The target is the chaperone NapD from unclassified Gammaproteobacteria.

Target sequence: MSEYNVCGVLVMARPECLPRVEQDLEALPGVEVHARGEGGKLVVTVEGPFGRECADTITQLALVDGVVSTSLVYHEIDTESEAYEPQQELAQ

Starting antibody Fv, heavy chain (H:) then light chain (L:), each numbered sequentially from its first residue: VH: EVQLQQSGPELVKPGASVKISCKASGYRFTIGAINWVKQSHGKNLEWIGLIKVSDGDTRYNQKFKGKATLTVDKSSRTAYMELLSLTSEDSAVYYCARQLSFFTGMEVWGAGTTVTVSS VL: DIQMTQTTSSLSASLGDRVTISCRASQDIKNDLHWYQQKPDGTVNLLIFYSDFLLSGVPSRFSGSGSGTDYSLTISNLEQEDIATYFCQQDYKYPYTFGGGTKLEIK

Co-folded model of the target and the binder:
Amino acid sequence: MSEYNVCGVLVMARPECLPRVEQDLEALPGVEVHARGEGGKLVVTVEGPFGRECADTITQLALVDGVVSTSLVYHEIDTESEAYEPQQELAQ
Amino acid sequence: EVQLQQSGPELVKPGASVKISCKASGYRFTIGAINWVKQSHGKNLEWIGLIKVSDGDTRYNQKFKGKATLTVDKSSRTAYMELLSLTSEDSAVYYCARQLSFFTGMEVWGAGTTVTVSS
Amino acid sequence: DIQMTQTTSSLSASLGDRVTISCRASQDIKNDLHWYQQKPDGTVNLLIFYSDFLLSGVPSRFSGSGSGTDYSLTISNLEQEDIATYFCQQDYKYPYTFGGGTKLEIK
Repeated sequence: MSEYNVCGVLVMARPECLPRVEQDLEALPGVEVHARGEGGKLVVTVEGPFGRECADTITQLALVDGVVSTSLVYHEIDTESEAYEPQQELAQ
Repeated sequence: EVQLQQSGPELVKPGASVKISCKASGYRFTIGAINWVKQSHGKNLEWIGLIKVSDGDTRYNQKFKGKATLTVDKSSRTAYMELLSLTSEDSAVYYCARQLSFFTGMEVWGAGTTVTVSS
Repeated sequence: DIQMTQTTSSLSASLGDRVTISCRASQDIKNDLHWYQQKPDGTVNLLIFYSDFLLSGVPSRFSGSGSGTDYSLTISNLEQEDIATYFCQQDYKYPYTFGGGTKLEIK
């Protein structure tokens, strides 16, 4: 539908695993490593058009080998961003 | 390649108004807020306010209430700031800056718009 | 309003040095503290947010630390492109406020 989601997720990873953890996280659709803190902390963004799929992707972050924990930090939703939808109508 | 492109320099007379534009590209404009920041030649950065793009909700620094008005046009992906009743104290560089959340700070800044109020 | 104080307004250092820029808030801001770099041409870049998160793409020689009222930005192995003015900023409470800036110059 006409929504778009951007979630910020705090990911705690084992520091020795960081290069591979980052690579594996970014292989997931709609996922970017946005920032790094000390001690294996990452801020990861998950975005896409469906909140449920974003939630499923957030769950998958925790399954990446080397990830210790995940916490949702923010969730921004735009329900008006695609108010104009291409019409599947005869007039077109 | 997320960008905020600001309108060009303004040279204006005291008492006039000016409207500065800030056009967004490379990201979903309707998520998050646009902040406006003043920098005077005293080098201080002052927060003017923000506008949440999705619903037009605004927050102003009390110092700038009545001076600045923030608006957005979603269809052109452009944020605006209008400054009223200009005086020489309004001469400054004005920045727009995108902020997704207060956790992340202002991630993307425009290049600034210089406003010069001639006496 | 929350005052943000950068007591050092200007700092000179040599290439390769480690420098630390301090920022103090007039009250606890719960790590809602961000660091910006303003280049001489006016370009402003976010470096660090929420006290110590380094934005992807920012060189790892930049780091942030602190909590409560006392925060620091550290630049290790100073390079020529680090000539800039550095500002801290809080968004814990409205109005958002900036420190006065610290201008870094290379000797």

Everything here is computed, not measured: a structure prediction model supplies the shapes, and each effect on binding is judged from how that model scored the interface.

Trial 1 makes two swaps in CDR-L2: valine in place of L:Leu54 and arginine in place of L:Ser56. The pair comes out ahead of the parent sequence in the prediction. Position 54 meets the target through its backbone, which hydrogen-bonds with the backbone of the target's Arg36, and valine leaves that bond intact. Position 56 changes more. The serine's side chain hydrogen-bonds to the target's Arg36 and to the backbone of its Val33 and His34. The arginine instead forms salt bridges with the target's Glu26 and Glu32, keeps a side-chain hydrogen bond to the backbone of Val33, and preserves the backbone pairing with His34. A positive side chain facing two acids is a likely source of the gain, though the swaps were made together and neither can be credited alone. Both are carried forward.

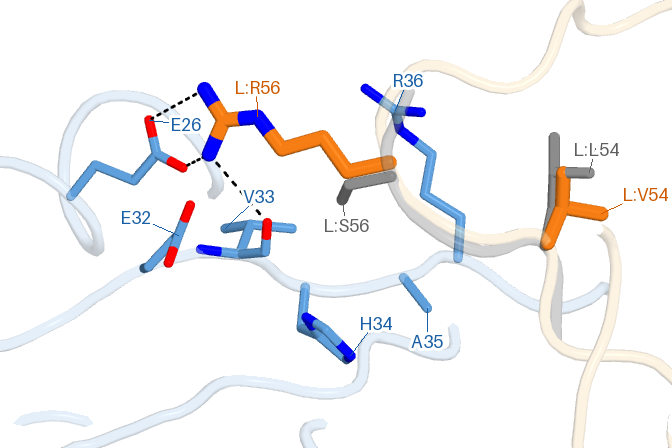
Valine in place of L:Leu54 and arginine in place of L:Ser56, with the old side chains in gray, the new ones in orange and target residues including Glu26, Glu32, His34 and Arg36 in blue. The close-ups each come from a single predicted structure, whose polar contacts are dashed; the discussion ignores those that don't recur across predictions.

Trial 2 pairs tyrosine in place of H:Lys52, in CDR-H2, with proline in place of L:Val54, in CDR-L2. The calculation strongly disfavors the combination, and the parent sequence stays. H:Lys52 has no lasting contact with the target beforehand, while L:Val54 holds the backbone hydrogen bond to the target's Arg36. With both swaps in place, the model no longer settles on a trustworthy arrangement, so the new contacts can't be read. Proline is a plausible culprit, because it has no backbone N–H and cannot fully replace a residue in backbone pairing. The tyrosine was never tried separately, however, so its share of the damage is unknown.

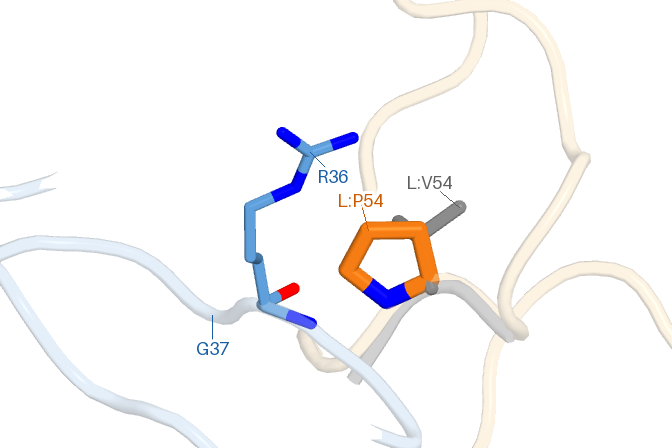
Proline in place of L:Val54, near the target's Arg36 and Gly37.

Trial 3 is a single swap in CDR-H3, glycine in place of H:Phe102. Predicted affinity rises, and the glycine joins the parent sequence. The contacts don't account for this: neither the phenylalanine nor the glycine touches the target steadily. One possible reading is that a large, greasy side chain with no partner on the target was doing nothing useful there, so that removing it costs nothing and may let the loop settle more easily. The lesson is still worth having. A residue can matter to the prediction without being a contact residue, and its neighbors in the loop, H:Ser101 and H:Phe103, do reach the target.

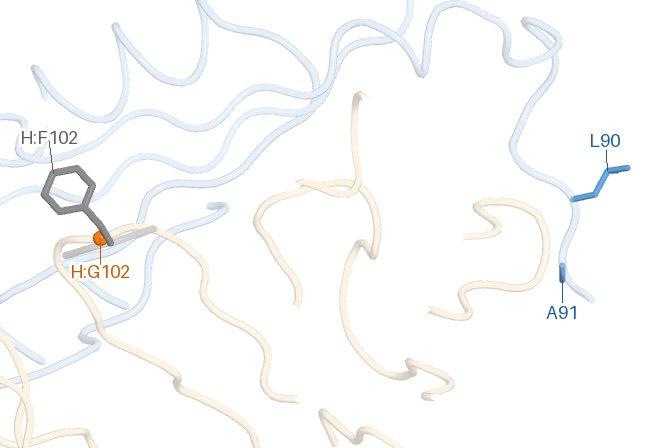
Glycine in place of H:Phe102, with the target's Leu90 and Ala91 drawn.

Trial 4 turns to a framework residue bordering CDR-L2, with leucine in place of L:Phe49. The variant scores below the parent sequence, which is kept. The phenylalanine lies against the target's His34, Ala35 and Val43. Leucine loses His34 and only grazes the other two. The predicted pose also moves: H:Phe103 reaches the target's Gly8 and the backbone of H:Gly102 hydrogen-bonds to Tyr74, but H:Ile31 loses Glu76, and H:Leu100 loses both Tyr74 and Glu76. Leucine is smaller than phenylalanine and lacks its flat ring, so it probably fills this spot less well.

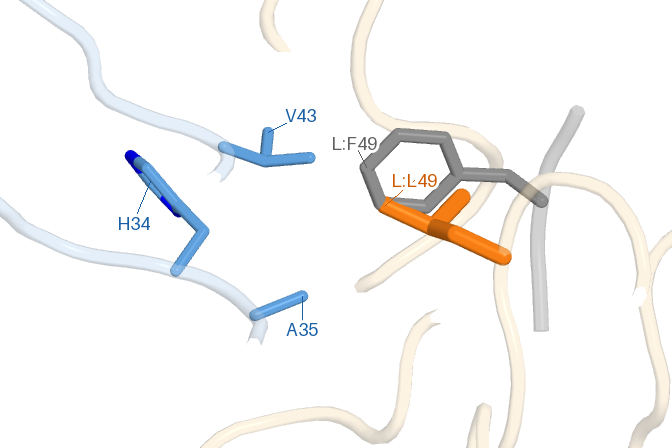
Leucine in place of L:Phe49, beside the target's His34, Ala35 and Val43.

Trial 5 tests the same position with a larger ring, tryptophan in place of L:Phe49, together with aspartate in place of L:Leu55 in CDR-L2. Together they fall behind the parent sequence in the prediction, and neither is kept. The tryptophan still covers the target's His34, Ala35 and Val43, just as the phenylalanine did. The leucine at 55 rests on His34, whereas the aspartate makes only glancing contact with His34 and Ala35. In the heavy chain, H:Ser101 gains contact and a hydrogen bond with Glu76, while H:Leu100 loses Glu76 and H:Phe103 loses Val43. Trading a greasy side chain for a charged one at 55 may be part of the cost, but the two swaps can't be separated.

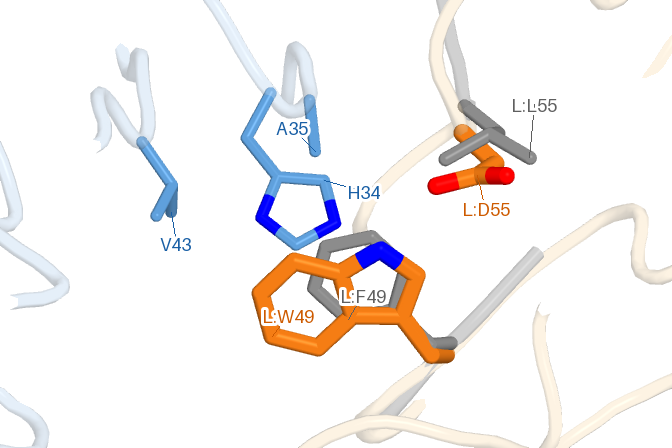
Tryptophan in place of L:Phe49 and aspartate in place of L:Leu55, beside the target's His34, Ala35 and Val43.

Trial 6 combines three swaps: phenylalanine in place of H:Ile31 in CDR-H1, leucine in place of H:Asp55 in CDR-H2, and leucine in place of L:Phe53 in CDR-L2. The set is predicted to be tolerated, level with the parent sequence, and is not carried forward. At H:31, both isoleucine and phenylalanine cover the target's Tyr4, Val6, Glu76, Ile77 and Asp78. H:55 has no steady contact before or after. At L:53, the phenylalanine reaches Leu10, Arg36, Gly37, Lys41 and Val43, while leucine keeps only the last two. As the pose shifts, H:Arg28 gains a salt bridge with Asp78, H:Leu100 lets go of Val6 and L:Phe49 lets go of Val43. Gains and losses may simply cancel, and the bundle can't show what each swap does alone.

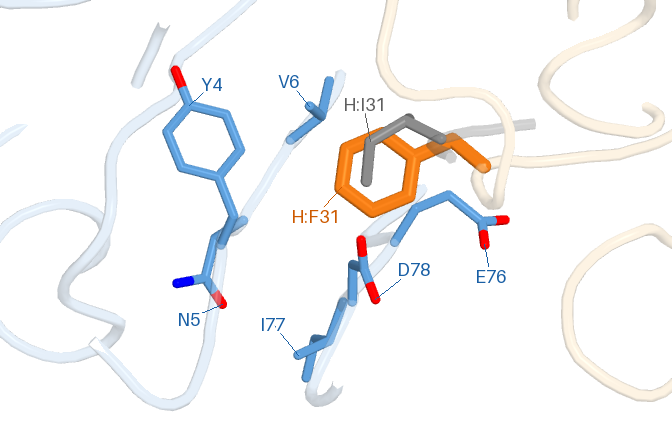
Phenylalanine in place of H:Ile31, among the target's Tyr4, Val6, Glu76, Ile77 and Asp78.

Trial 7 puts lysine in place of L:Arg56 in CDR-L2. Predicted affinity holds steady, and the parent sequence keeps its arginine. Both side chains form salt bridges with the target's Glu26 and Glu32, and both residues keep the backbone pairing with His34, although the overall pose shifts a little. The simplest inference is that positive charge matters more here than the particular group carrying it.

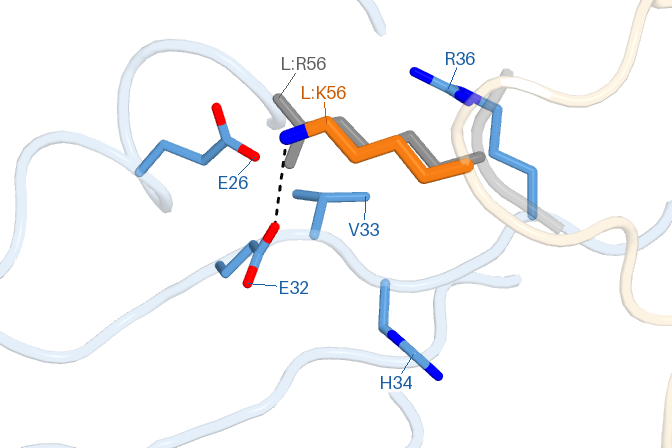
Lysine in place of L:Arg56, facing the target's Glu26 and Glu32, with Val33, His34 and Arg36 nearby.

Trial 8 is also in CDR-L2: glutamate in place of L:Asp52. The calculation favors it by a large margin, and the glutamate enters the parent sequence. The aspartate has one partner, a salt bridge with the target's Lys41. The glutamate keeps that salt bridge, lies along the lysine's side chain as well, and adds a side-chain hydrogen bond to the backbone of the target's Glu38. Glutamate carries the same negative charge on a side chain one carbon longer, and that extra reach probably explains the richer set of contacts. Since this is a lone swap, the predicted gain belongs to it.

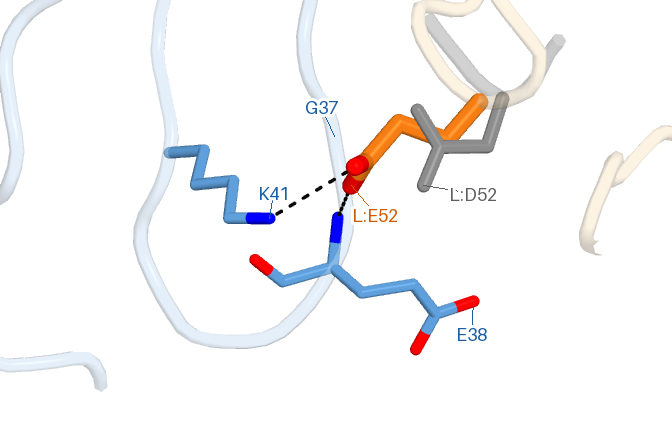
Glutamate in place of L:Asp52, next to the target's Gly37, Glu38 and Lys41.

Trial 9 returns to CDR-H3 with tryptophan in place of H:Leu100. It scores below the parent sequence, so the leucine stays. The leucine sits against the target's Val6, Tyr74 and Glu76. The tryptophan keeps Val6 and finds Thr45, but gives up Tyr74 and Glu76. The likely reason is size: the bulky double ring seems unable to settle where the compact leucine does. A bigger hydrophobic residue doesn't automatically bring more contact.

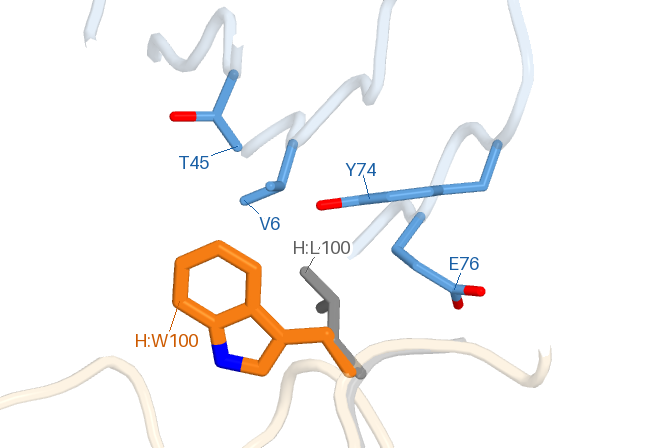
Tryptophan in place of H:Leu100, near the target's Val6, Thr45, Tyr74 and Glu76.

Trial 10 places glutamine in place of L:Phe49, the framework position beside CDR-L2. The prediction puts it on a par with the parent sequence, which is retained. This is a surprise, since glutamine only brushes the His34, Ala35 and Val43 that the phenylalanine covers firmly. The pose shifts too. H:Arg28 comes to rest on Asp78 and L:Phe53 on Arg36, while H:Ile31 loses Val6 and L:Glu52 loses its hydrogen bond to the backbone of Glu38. The contacts don't clearly explain why this polar side chain is tolerated. They do warn against assuming that lost contact at 49 always lowers predicted affinity.

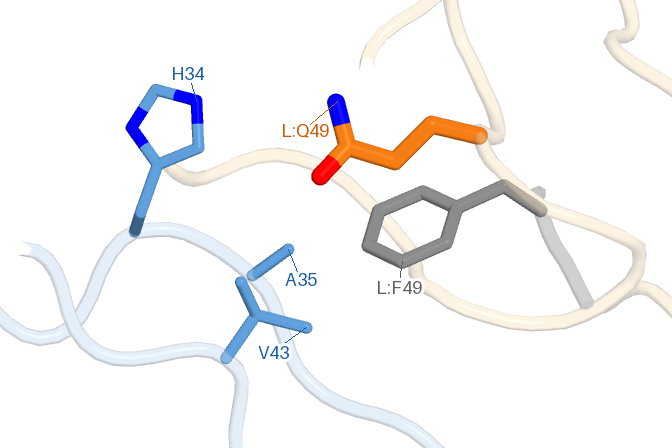
Glutamine in place of L:Phe49, beside the target's His34, Ala35 and Val43.

Trial 11 makes three swaps: glycine in place of H:Thr30 in CDR-H1, asparagine in place of H:Asp55 in CDR-H2, and isoleucine in place of L:Leu55 in CDR-L2. The trio is predicted to be advantageous, and all three are carried forward. H:Thr30 gives up a hydrogen bond to the target's Asp78, leaving glycine with only slight contact there. H:55 stays clear of the target either way, and isoleucine rests on His34 as leucine did. Elsewhere, the framework residue H:Lys74 gains a salt bridge with Asp78. That new pairing of opposite charges may contribute to the gain, but nothing shows which of the three swaps is responsible.

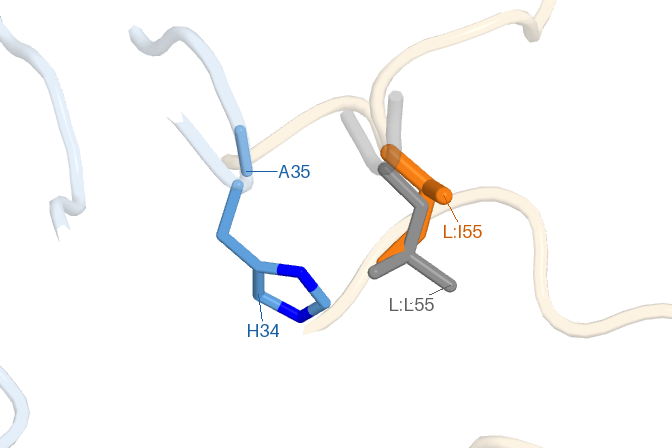
Isoleucine in place of L:Leu55, beside the target's His34 and Ala35.

Trial 12 repeats an earlier swap in the updated parent sequence: leucine in place of L:Phe49. Predicted affinity falls sharply, and the phenylalanine remains. Leucine now has only marginal contact with the target's Val43, and none with His34 or Ala35. The pose shifts, and the heavy chain loses the salt bridge between H:Arg28 and Asp78 along with the contacts of H:Ile31 with Val6 and Glu76. Some new contacts appear: H:Lys52 forms a salt bridge with Glu76, H:Ser54 rests on Asp78, and the backbone of H:Gly102 hydrogen-bonds to Tyr74. They evidently don't compensate in the model. Leucine's smaller, ringless side chain again looks like a poor substitute, this time with a larger predicted penalty.

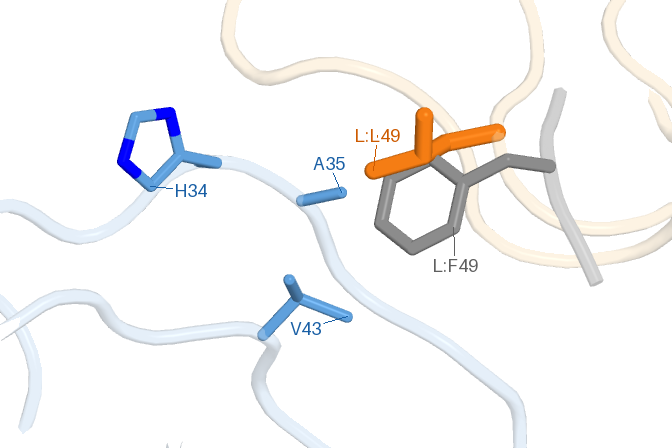
Leucine in place of L:Phe49 in the updated parent sequence, beside the target's His34, Ala35 and Val43.

Trial 13 exchanges a charged residue in CDR-H1, with histidine in place of H:Arg28. The swap is predicted to be tolerated, with no real gain or loss, and is not adopted. The arginine touches the target's Tyr4 and Asp78 and forms a salt bridge with the latter. The histidine keeps only Tyr4, and L:Glu52 loses its contact with Gly37. One possible reason for so small an effect is that H:Lys74 also offers a positive charge to Asp78, making the arginine's salt bridge partly redundant.

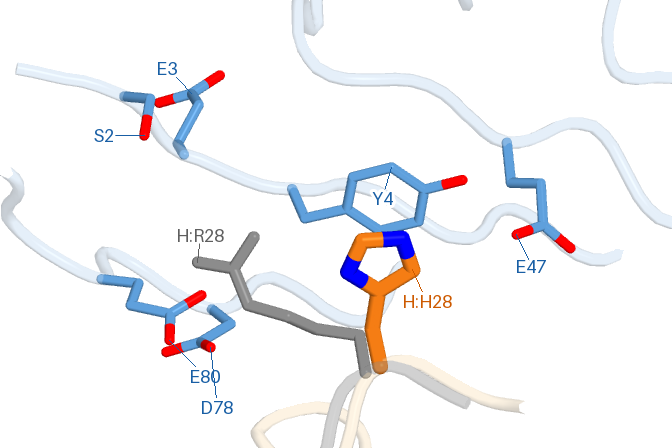
Histidine in place of H:Arg28, near the target's Tyr4, Asp78 and Glu80.

Trial 14 has three heavy-chain swaps: serine in place of H:Arg28 in CDR-H1, and isoleucine in place of H:Leu100 and asparagine in place of H:Ser101 in CDR-H3. The set comes out level with the parent sequence in the prediction, which therefore stands. Serine keeps Tyr4 but loses Asp78 and its salt bridge. Isoleucine holds on to Tyr74 alone, giving up Val6 and Glu76. Asparagine keeps Tyr74 and adds both contact and a hydrogen bond with Glu76. The pose also shifts. The asparagine's new polar contact may offset some of what its neighbors lose, though the trial can't confirm it.

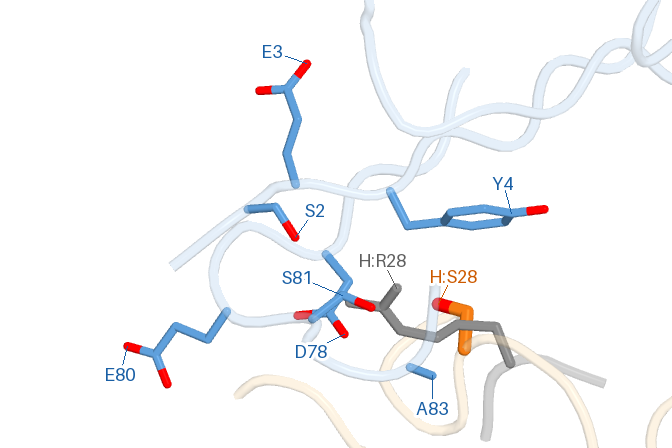
Serine in place of H:Arg28, near the target's Tyr4, Asp78 and Glu80.

Trial 15 puts tyrosine in place of L:Glu52 in CDR-L2. It is disfavored by the calculation, and the glutamate stays. The glutamate contacts the target's Gly37 and Lys41, forms a salt bridge with that lysine, and hydrogen-bonds through its side chain to the backbone of Glu38. Tyrosine offers only faint contact with Arg36, Gly37 and Lys41. H:Lys52 picks up a salt bridge with Glu76, without rescuing the score. Tyrosine brings bulk and a ring but no negative charge, which is probably what Lys41 calls for.

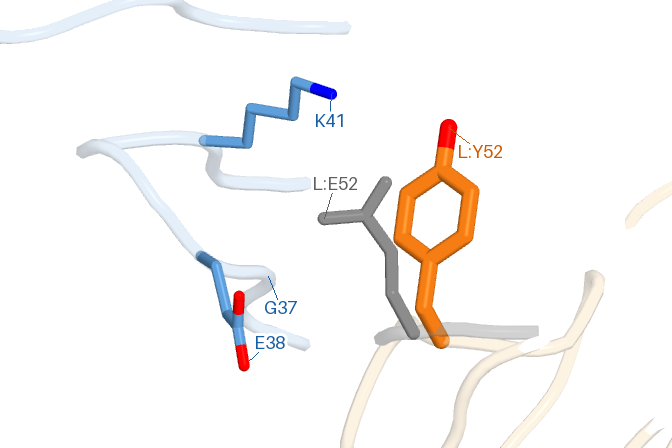
Tyrosine in place of L:Glu52, next to the target's Gly37, Glu38 and Lys41.

Trial 16 makes two swaps in CDR-L2, leucine in place of L:Ile55 and serine in place of L:Arg56, restoring the residues the starting antibody had there. Predicted affinity barely moves, and the parent sequence is unchanged. Leucine rests on the target's His34 just as isoleucine does. Serine gives up the salt bridges with Glu26 and Glu32, but its side chain hydrogen-bonds to Arg36 and to the backbone of Val33 and His34, and the backbone pairing with His34 survives. Here a short polar side chain seems able to stand in for a long charged one by using different partners. That tempers the case for arginine made by the first trial.

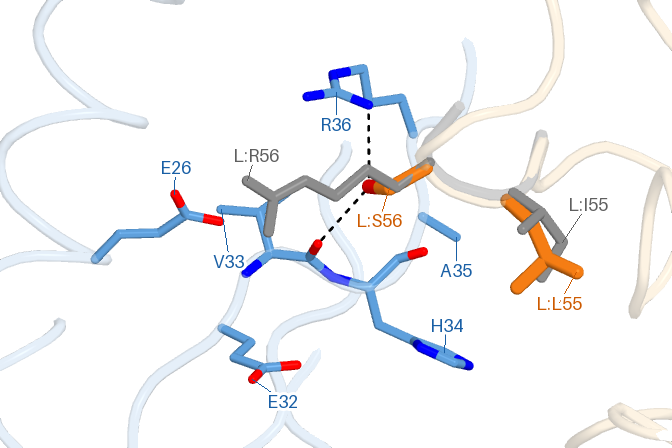
Leucine in place of L:Ile55 and serine in place of L:Arg56, near the target's Glu26, Glu32, His34 and Arg36.

Trial 17 tests the middle of CDR-H1 with glutamate in place of H:Ile31. The swap is predicted to be highly damaging, and the isoleucine is kept. Isoleucine covers the target's Tyr4, Val6, Glu76, Ile77 and Asp78, while glutamate touches only Asp78. The pose shifts, H:Lys74 loses its salt bridge with Asp78, and L:Glu52 loses Gly37. A negative charge placed near the target's own acids, Glu76 and Asp78, is likely to be repelled.

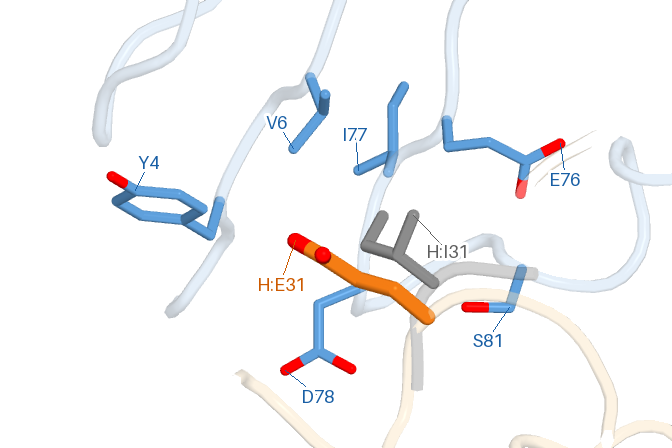
Glutamate in place of H:Ile31, among the target's Tyr4, Val6, Glu76, Ile77 and Asp78.

Trial 18 combines histidine in place of H:Ile31, in CDR-H1, with arginine in place of H:Ser101, in CDR-H3. The pair lands far behind the parent sequence in the prediction, and neither swap is adopted. Histidine keeps Val6 and Glu76 but loses Tyr4, Ile77 and Asp78. Arginine holds Tyr74, adds Thr45, and forms salt bridges with the target's Glu32 and Glu47. The backbone of H:Gly32 also hydrogen-bonds to Glu76. Against this, H:Leu100 loses Val6, H:Thr104 loses Tyr74 and L:Glu52 loses Gly37 as the pose shifts. Histidine is more polar than isoleucine and may suit this greasy patch less well, but the arginine could share the blame.

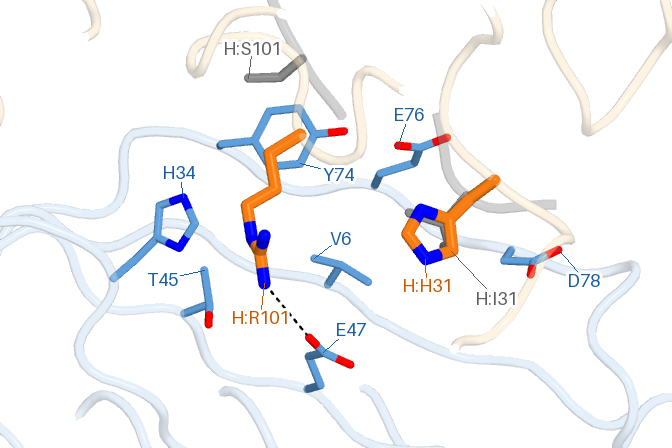
Histidine in place of H:Ile31 and arginine in place of H:Ser101, near the target's Val6, Glu32, Thr45, Glu47, Tyr74 and Glu76.

The best design overall is the parent sequence as it stood after trial 11, and its predicted affinity is far above that of the starting antibody. It carries H:Gly30, H:Asn55, H:Gly102, L:Glu52, L:Val54, L:Ile55 and L:Arg56.

Final design, heavy chain then light chain: VH: EVQLQQSGPELVKPGASVKISCKASGYRFGIGAINWVKQSHGKNLEWIGLIKVSNGDTRYNQKFKGKATLTVDKSSRTAYMELLSLTSEDSAVYYCARQLSGFTGMEVWGAGTTVTVSS VL: DIQMTQTTSSLSASLGDRVTISCRASQDIKNDLHWYQQKPDGTVNLLIFYSEFVIRGVPSRFSGSGSGTDYSLTISNLEQEDIATYFCQQDYKYPYTFGGGTKLEIK

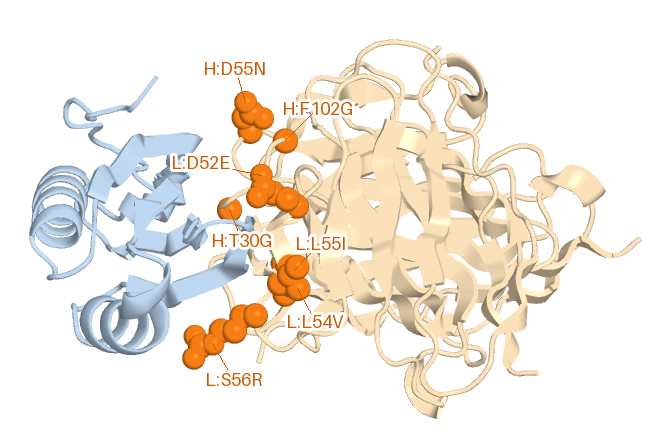
The whole final complex, with the target in pale blue, the binder in pale orange and the side chains that differ from the start shown as orange spheres.

What does this target want from a binder? The clearest answer is at L:52, where the predictions favor an acid long enough to hold Lys41 and reach the backbone of Glu38. Glutamate does better than aspartate, and tyrosine falls short. At H:31 they favor a hydrophobic side chain against Tyr4, Val6 and Ile77. Isoleucine serves well and phenylalanine was tolerated within a set, but glutamate is strongly disfavored, and histidine failed in company with another swap.

At H:100, leucine is favored over the bulkier tryptophan. At L:49, phenylalanine is the safe choice: leucine lost out twice, yet glutamine was tolerated, so an aromatic ring is not a strict requirement. L:55 appears to suit a medium-sized hydrophobic residue resting on His34, with leucine and isoleucine looking interchangeable. Aspartate there was tried only alongside another swap, in a pair that fared worse.

Other positions are more forgiving. L:56 accepts arginine or lysine facing Glu26 and Glu32, and apparently serine too. H:28 can lose its positive charge at little predicted cost. L:54 contributes a backbone hydrogen bond to Arg36, so proline is best avoided, although the evidence comes from a paired trial. Glycine at H:102 is favored even though it touches nothing. H:Phe103, beside Val43, Val73 and Tyr74, was never varied, so its importance is inferred from its contacts alone.

Overall, the predictions favor greasy side chains of the right size on the hydrophobic patches and a well-reaching acid at Lys41. They advise against adding negative charge near Glu76 and Asp78, and against expecting new salt bridges to make up for a disturbed fit.